The target is the ribosomal silencing factor RsfS from Clostridia.

Target sequence: MESNQNLAEEIGRLIDSKKGDDIVILDLRGISSVADYFVIASGNSDRQVVAIADHVEDELAKHGIYSKYKDGMKTGRWVVIDYHDILVHIFHKEERDYYNLERLWNDAKKIVLTVDSKGSIHYN

Starting nanobody, numbered sequentially along the chain: QVQLVESGGGLVQPRGSLRLSCAASGFTSEIKIMSWYRQAPGKEREMVSTIILPTGVANYSDSVKGRFTISRDNAKNTVYLHMNSLKPEDTAVYYCNAQLFGEEPWGQGTQVTVSS

Predicted starting complex, target first:
Amino acid sequence: MESNQNLAEEIGRLIDSKKGDDIVILDLRGISSVADYFVIASGNSDRQVVAIADHVEDELAKHGIYSKYKDGMKTGRWVVIDYHDILVHIFHKEERDYYNLERLWNDAKKIVLTVDSKGSIHYN
Amino acid sequence: QVQLVESGGGLVQPRGSLRLSCAASGFTSEIKIMSWYRQAPGKEREMVSTIILPTGVANYSDSVKGRFTISRDNAKNTVYLHMNSLKPEDTAVYYCNAQLFGEEPWGQGTQVTVSS
């Protein structure tokens, strides 16, 4: 429970280190039986989206954490990485606005994640 | 380029069950999200359920949580709405919707009537 929240936050930090924008964590506990968290972020280009996704996977693999499933890498428009209880969504900014998962899951607690210059995570 | 056909609507008694189907055809490989909406007489169209096709993760409106289930069969490009414990308030035309970037096709709708 807390370890999945910590992992979601670490994924957010990894996304930020590759200049991902608008990093949000949705808490789905009590809403979904499939996942505990969404981690949602934006990239400014399809190449940046793919680079962010690769970075997240490469860094987590160093700690023995591997995705179950991945979709969208060929286009770089909406990449989904499935870490069982955590689903990572990295969008090109245009597709994030279009699909608007935050509106579709507006019943979830939304945590806006900010990483300062020292690497510390701040919420809301 | 994407066409949606709903089926499975009908007349059912309260506390009964129905399964709606929405079959997608055409250029379906780009569909990322499919949803069910409904519109009762004199009311605005409202979201009932949505599903992210690659993952199967779904959400529901509060009015149907615990009673309705959306599911997918990606091989058939079809989503289903399993409706249980139906109430007269569920009476509406049910519409299937698909989202792919730049295009949001709708089906023609299927009538569900729940009568005592």

All structures and binding effects described here are computed, not measured.

## Round 1: p.Asn59Arg

The binder's Asn59, in CDR2, packs against target Trp105 and hydrogen-bonds to Asp107 and the backbone of Leu104. With arginine here, the design ranks lower than its parent, the starting nanobody. Arg59 keeps the Leu104 and Trp105 contacts and forms a salt bridge with Asp107, but the binder's Lys65 loses its own bridge to that residue. The new charge pair probably just displaces an existing one.

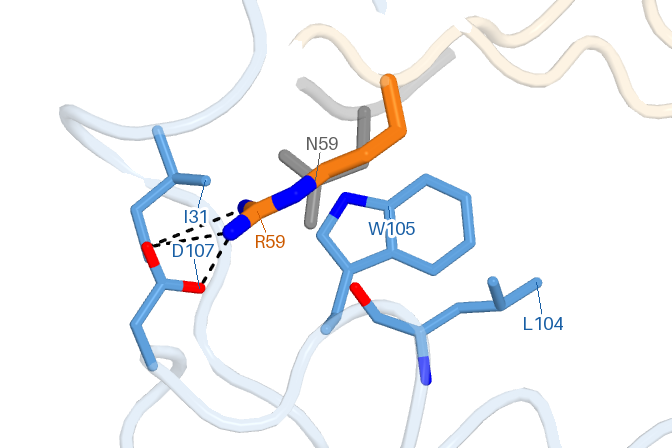
p.Asn59Arg beside target Leu104, Trp105 and Asp107, with the old side chain gray, the new one orange and target residues blue. The close-ups each come from a single predicted structure, whose polar contacts are dashed; the description keeps to bonds found in a majority of the models.

## Round 2: p.Ile52Arg

Ile52 of CDR2 sits among the target's Phe38, Trp78, Leu101 and Trp105. Arginine makes the design far inferior by the score, and no reliable binding pose emerges. Burying a long, charged side chain in this hydrophobic pocket is likely to be costly.

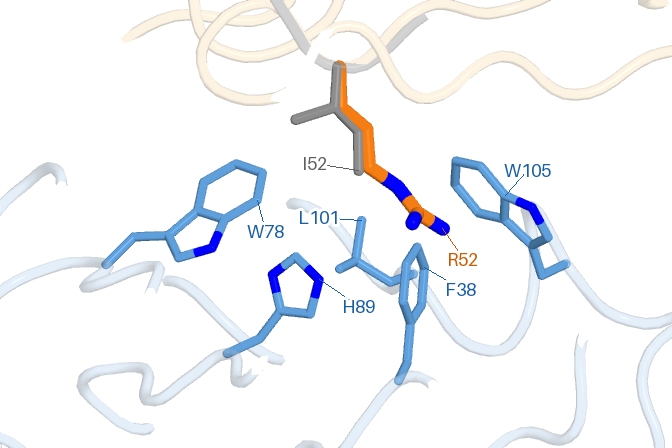
p.Ile52Arg laid onto the parent's pose, among target Phe38, Trp78, Leu101 and Trp105.

## Round 3: p.Leu100Tyr

In CDR3, Leu100 makes a backbone hydrogen bond to target Tyr98. Predicted affinity is essentially unchanged with tyrosine, and the parent stays. The same bond persists, as one might expect of a contact that does not use the binder's side chain.

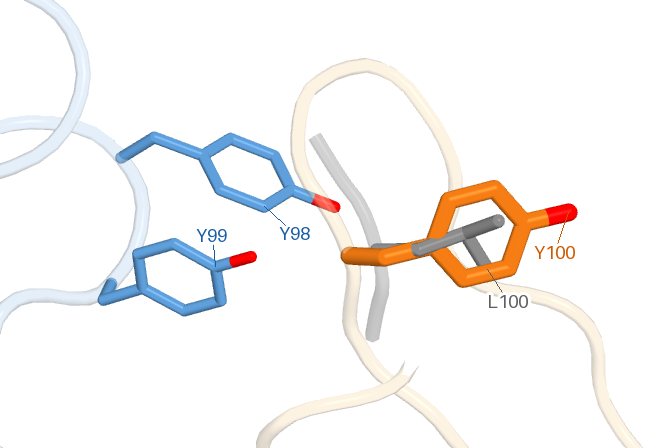
p.Leu100Tyr near target Tyr98 and Tyr99.

## Round 4: p.Val57Ala

Val57 of CDR2 rests against target Val34, Phe38 and Leu87. The alanine variant outperforms the parent in silico and replaces it. Ala57 retains only the Phe38 contact, while the binder's Thr55 now reaches target Val80. A smaller side chain may let the loop settle more comfortably, even though it touches less itself.

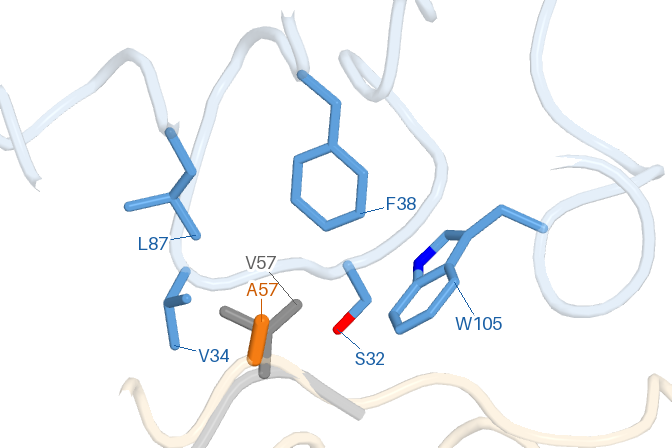
p.Val57Ala with target Val34, Phe38 and Leu87.

## Round 5: p.Ile52Trp

Tryptophan replaces the binder's Ile52 in the pocket lined by target Phe38, Trp78, Leu101 and Trp105. The design ranks far lower, and its placement on the target is uncertain. Hydrophobic character alone seems insufficient, since the indole ring is probably too large for the space.

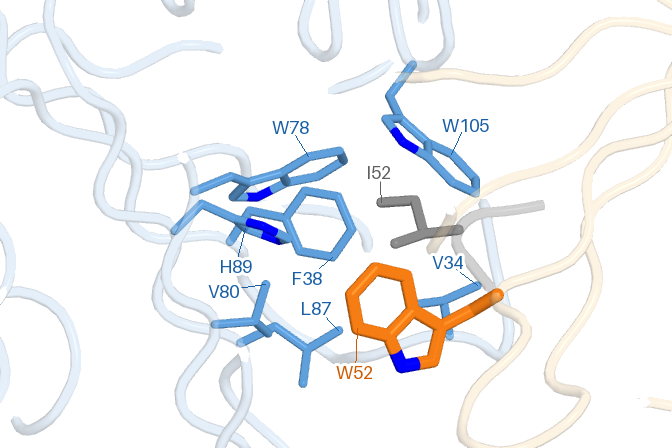
p.Ile52Trp among target Phe38, Trp78, Leu87 and Trp105.

## Round 6: p.Ala58Thr

Ala58 in CDR2 only grazes target Ser32 and Trp105. Threonine lowers the predicted affinity. It makes the same marginal contacts, so the interface offers no clear explanation.

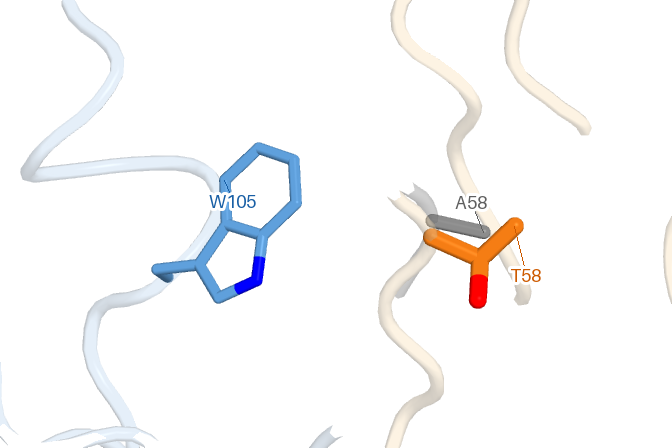
p.Ala58Thr next to target Trp105.

## Round 7: p.Ile33Pro

Ile33, in CDR1, packs against target Trp78 and Tyr99. The proline variant ranks about level with the parent and is not kept. Pro33 holds both contacts. The binder's Lys32 leaves Tyr99, packs against Asp71 and Val80 and bonds to the Trp78 backbone, while its Ile52 loses Phe38 and Leu101. These gains and losses may cancel.

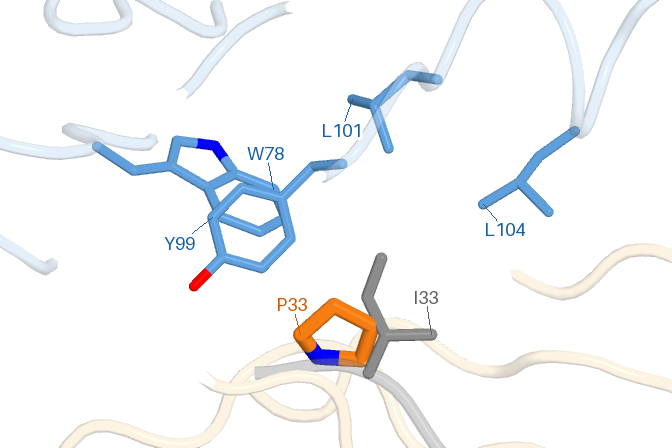
p.Ile33Pro with target Trp78, Tyr99, Leu101 and Leu104.

## Round 8: p.Thr55Ala

The parent's Thr55, in CDR2, lies against target Val80 and Leu87. Trimmed to alanine, the design underperforms in silico. Ala55 barely reaches Val34 and Leu87, which suggests that threonine's extra bulk usefully covers this hydrophobic patch.

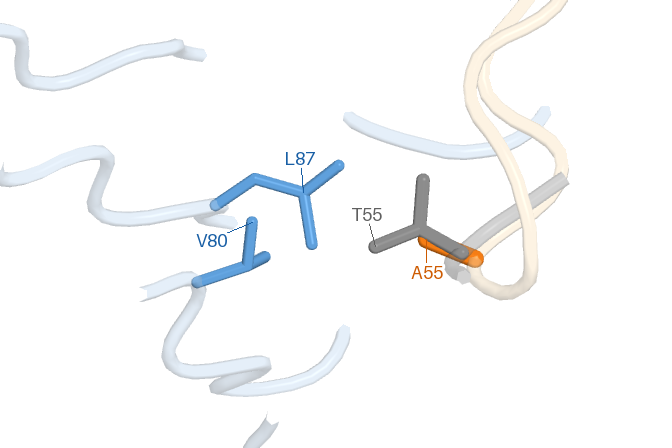
p.Thr55Ala facing target Val80 and Leu87.

## Round 9: p.Ile33Tyr

Tyrosine takes the place of the binder's Ile33 against target Trp78 and Tyr99. Predicted affinity is much lower, and the complex cannot be modelled with confidence. A site that accepts isoleucine or proline probably lacks room for an aromatic ring.

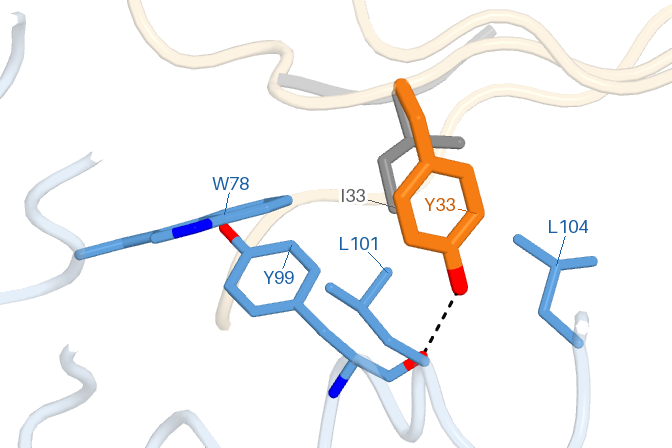
p.Ile33Tyr among target Trp78, Tyr99, Leu101 and Leu104.

## Round 10: p.Ile33Thr

The same Ile33, touching target Trp78 and Tyr99, becomes threonine. This design is inferior by the score. Thr33 keeps Trp78 but loses Tyr99, as does the binder's Lys32, and new contacts elsewhere do not make up the difference. Taken together, the variants suggest that position 33 needs a compact, nonpolar side chain that reaches both rings.

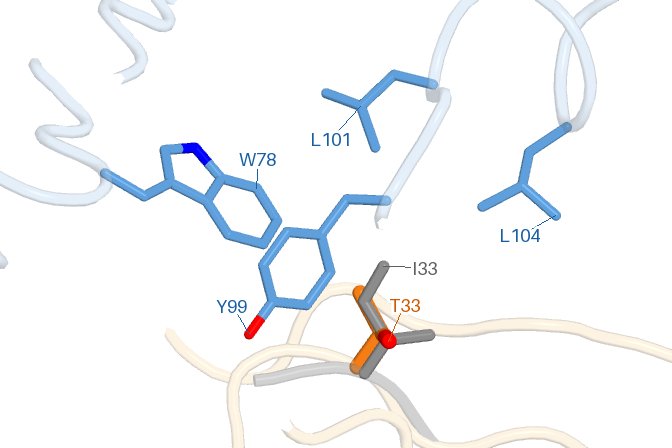
p.Ile33Thr beside target Trp78 and Tyr99.

## Round 11: p.Ile52Val

Valine shortens the binder's Ile52, which contacts target Phe38, Trp78, Leu101 and Trp105, by one carbon. The variant falls far below the parent in rank. Val52 still touches both tryptophans but misses Phe38 and Leu101, and the binder's Asn59 loses its bond to Asp107. With larger and smaller residues both faring badly, the pocket appears closely matched to isoleucine.

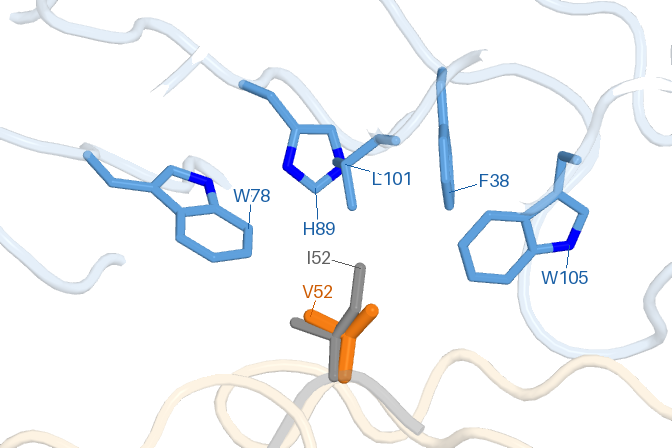
p.Ile52Val among target Phe38, Trp78, Leu101 and Trp105.

## Round 12: p.Gln99Met

The binder's Gln99, in CDR3, packs against the target's Tyr99. Methionine raises the predicted affinity, and this design becomes the parent, carrying Ala57 with it. Met99 contacts target Tyr98 as well as Tyr99. Its flexible, nonpolar chain probably suits these aromatic rings better than an amide does.

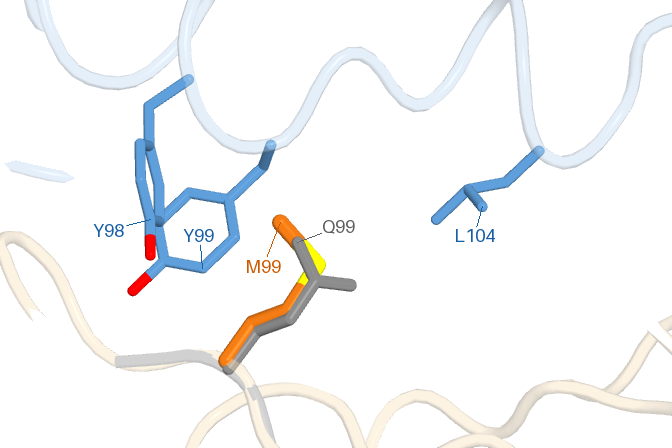
p.Gln99Met with target Tyr98, Tyr99 and Leu104.

## Round 13: p.Asn59Leu

Leucine replaces the binder's Asn59, which packs against target Trp105 and bonds to Asp107 and the Leu104 backbone. The result ranks lower. Leu59 packs against Leu104 and Trp105 but cannot make either hydrogen bond, and the binder's Thr50 loses Trp105. Similar size evidently does not substitute for the amide's polarity.

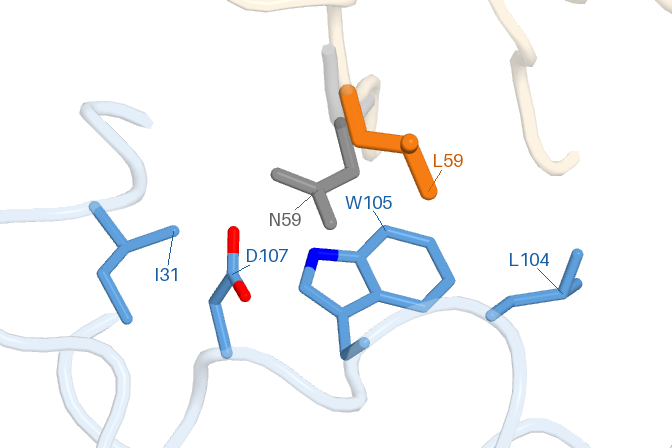
p.Asn59Leu near target Leu104, Trp105 and Asp107.

## Round 14: p.Glu104Phe

The binder's Glu104, in CDR3, makes only glancing contact with target Tyr98. With phenylalanine, the design underperforms in silico. The ring is just as peripheral, so the contacts do not account for the decline.

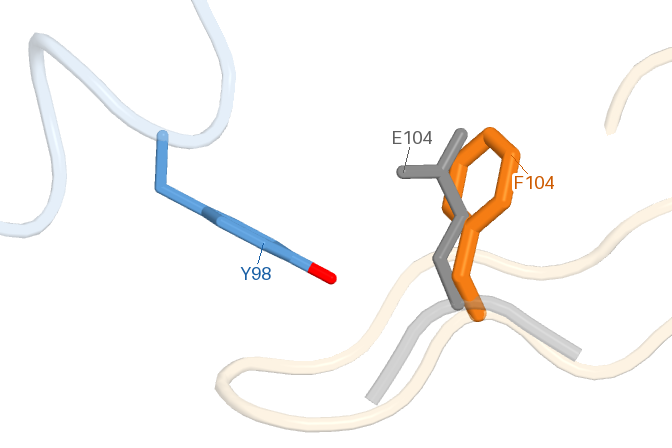
p.Glu104Phe near target Tyr98.

## Round 15: p.Asn59Ala

Alanine removes the amide through which the binder's Asn59 bonds to target Leu104 and Asp107, beside Trp105. By the score, the design is far inferior. Ala59 merely packs against Leu104 and Trp105. Neighboring contacts rearrange, including a new backbone bond from the binder's Ala58 to Trp105, but apparently cannot replace the lost hydrogen bonds.

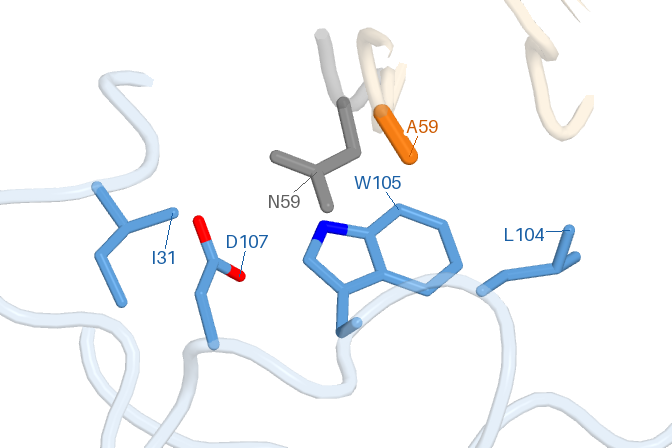
p.Asn59Ala with target Leu104, Trp105 and Asp107.

## Round 16: p.Glu104Trp

Tryptophan replaces the binder's Glu104 at the fringe of target Tyr98. Predicted affinity drops sharply. Trp104 packs against Tyr98 and hydrogen-bonds to it, yet the binder's Lys32 loses target Tyr99 and its Thr55 loses Val80. Both aromatic mutations remove a negative charge and add bulk, either of which could be the cost.

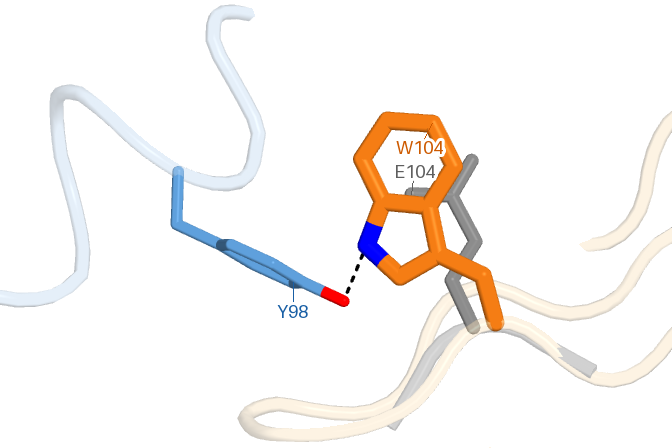
p.Glu104Trp beside target Tyr98.

## Round 17: p.Asn59Phe

Phenylalanine is placed where the binder's Asn59 meets target Leu104, Trp105 and Asp107. It ranks much lower than the parent. Phe59 packs against Leu104 and Trp105 without hydrogen bonding, and the salt bridge from the binder's Lys65 to Asp107 disappears. The ring probably crowds this polar network as well as failing to join it.

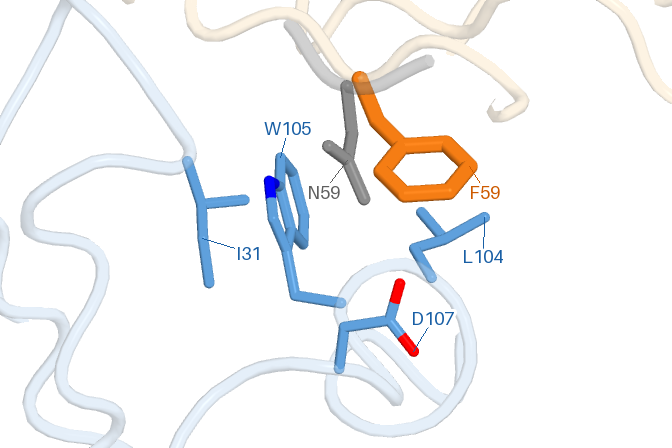
p.Asn59Phe among target Leu104, Trp105 and Asp107.

## Round 18: p.Asn59Asp

Aspartate keeps the shape of the binder's Asn59, the partner of target Leu104, Trp105 and Asp107, but adds a negative charge. The variant underperforms by a wide margin in silico. The pose shifts, Asp59 bonds to Ser32 and Trp105 instead, and the binder's Lys32 and Ile33 both lose target Tyr99. A carboxylate cannot donate hydrogen bonds and is likely repelled by Asp107. Asparagine seems to suit the site by being compact, neutral and a donor.

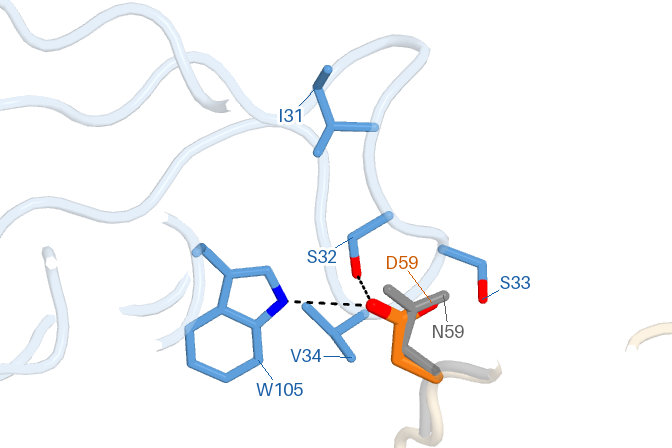
p.Asn59Asp with the parent laid onto the new pose, near target Ser32, Val34 and Trp105.

## Round 19: p.Pro54Arg

Pro54 of CDR2 packs against target Tyr69 and Asp71. The arginine variant is superior by the score and is kept. Arg54 preserves both contacts, extends to Trp78 and Val80, hydrogen-bonds to the Trp78 backbone and forms a salt bridge with Asp71. The binder's Lys32 gives up its bridge to Asp71, and its Thr55 loses Val80. As in round 1, one salt bridge replaces another, but here added packing and a new hydrogen bond probably make the exchange worthwhile.

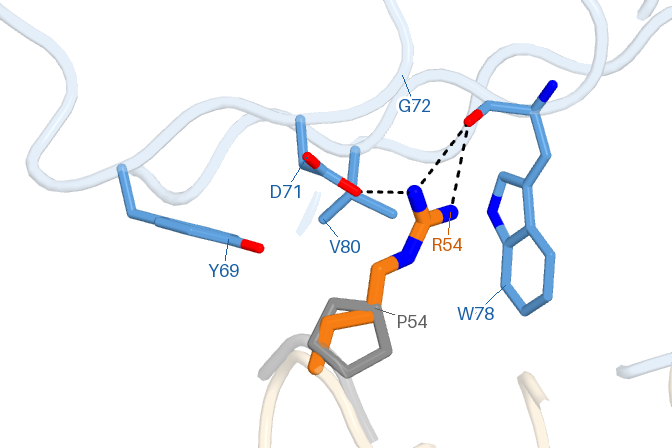
p.Pro54Arg with target Tyr69, Asp71, Trp78 and Val80.

## What the predictions favor

The best design is p.Pro54Arg+p.Val57Ala+p.Gln99Met. It ranks far above the starting nanobody, and its interface is modelled with confidence.

Final sequence: QVQLVESGGGLVQPRGSLRLSCAASGFTSEIKIMSWYRQAPGKEREMVSTIILRTGAANYSDSVKGRFTISRDNAKNTVYLHMNSLKPEDTAVYYCNAMLFGEEPWGQGTQVTVSS

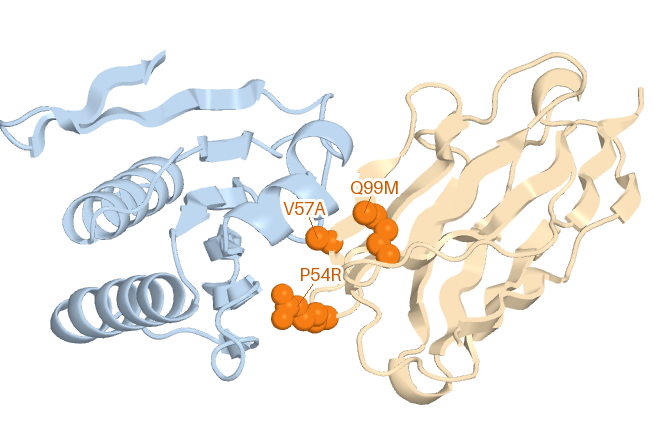
The whole final complex, with the target pale blue, the binder pale orange and the side chains that differ from the start as orange spheres.

The predictions favor a closely fitted hydrophobic center. The binder's Ile52 fills the pocket formed by target Phe38, Trp78, Leu101 and Trp105, while position 33 needs a compact nonpolar residue, isoleucine or proline, against Trp78 and Tyr99. Nearby, threonine is preferred over alanine at binder position 55, and alanine over valine at 57.

Around this center, the models favor specific polar partners. The binder's Asn59 bonds to target Asp107 and the Leu104 backbone, Lys65 pairs with Asp107, and Arg54 pairs with Asp71 while lying against Trp78 and Val80. In CDR3, Met99 covers target Tyr98 and Tyr99, and the backbones of Leu100, Phe101 and Glu103 hydrogen-bond to those tyrosines.

The predictions argue against charge or a change of size at binder position 52, tyrosine or threonine at 33, threonine at 58, aromatic rings at 104, and every replacement tried for Asn59. A new contact appears to help only when it outweighs what the mutation disturbs.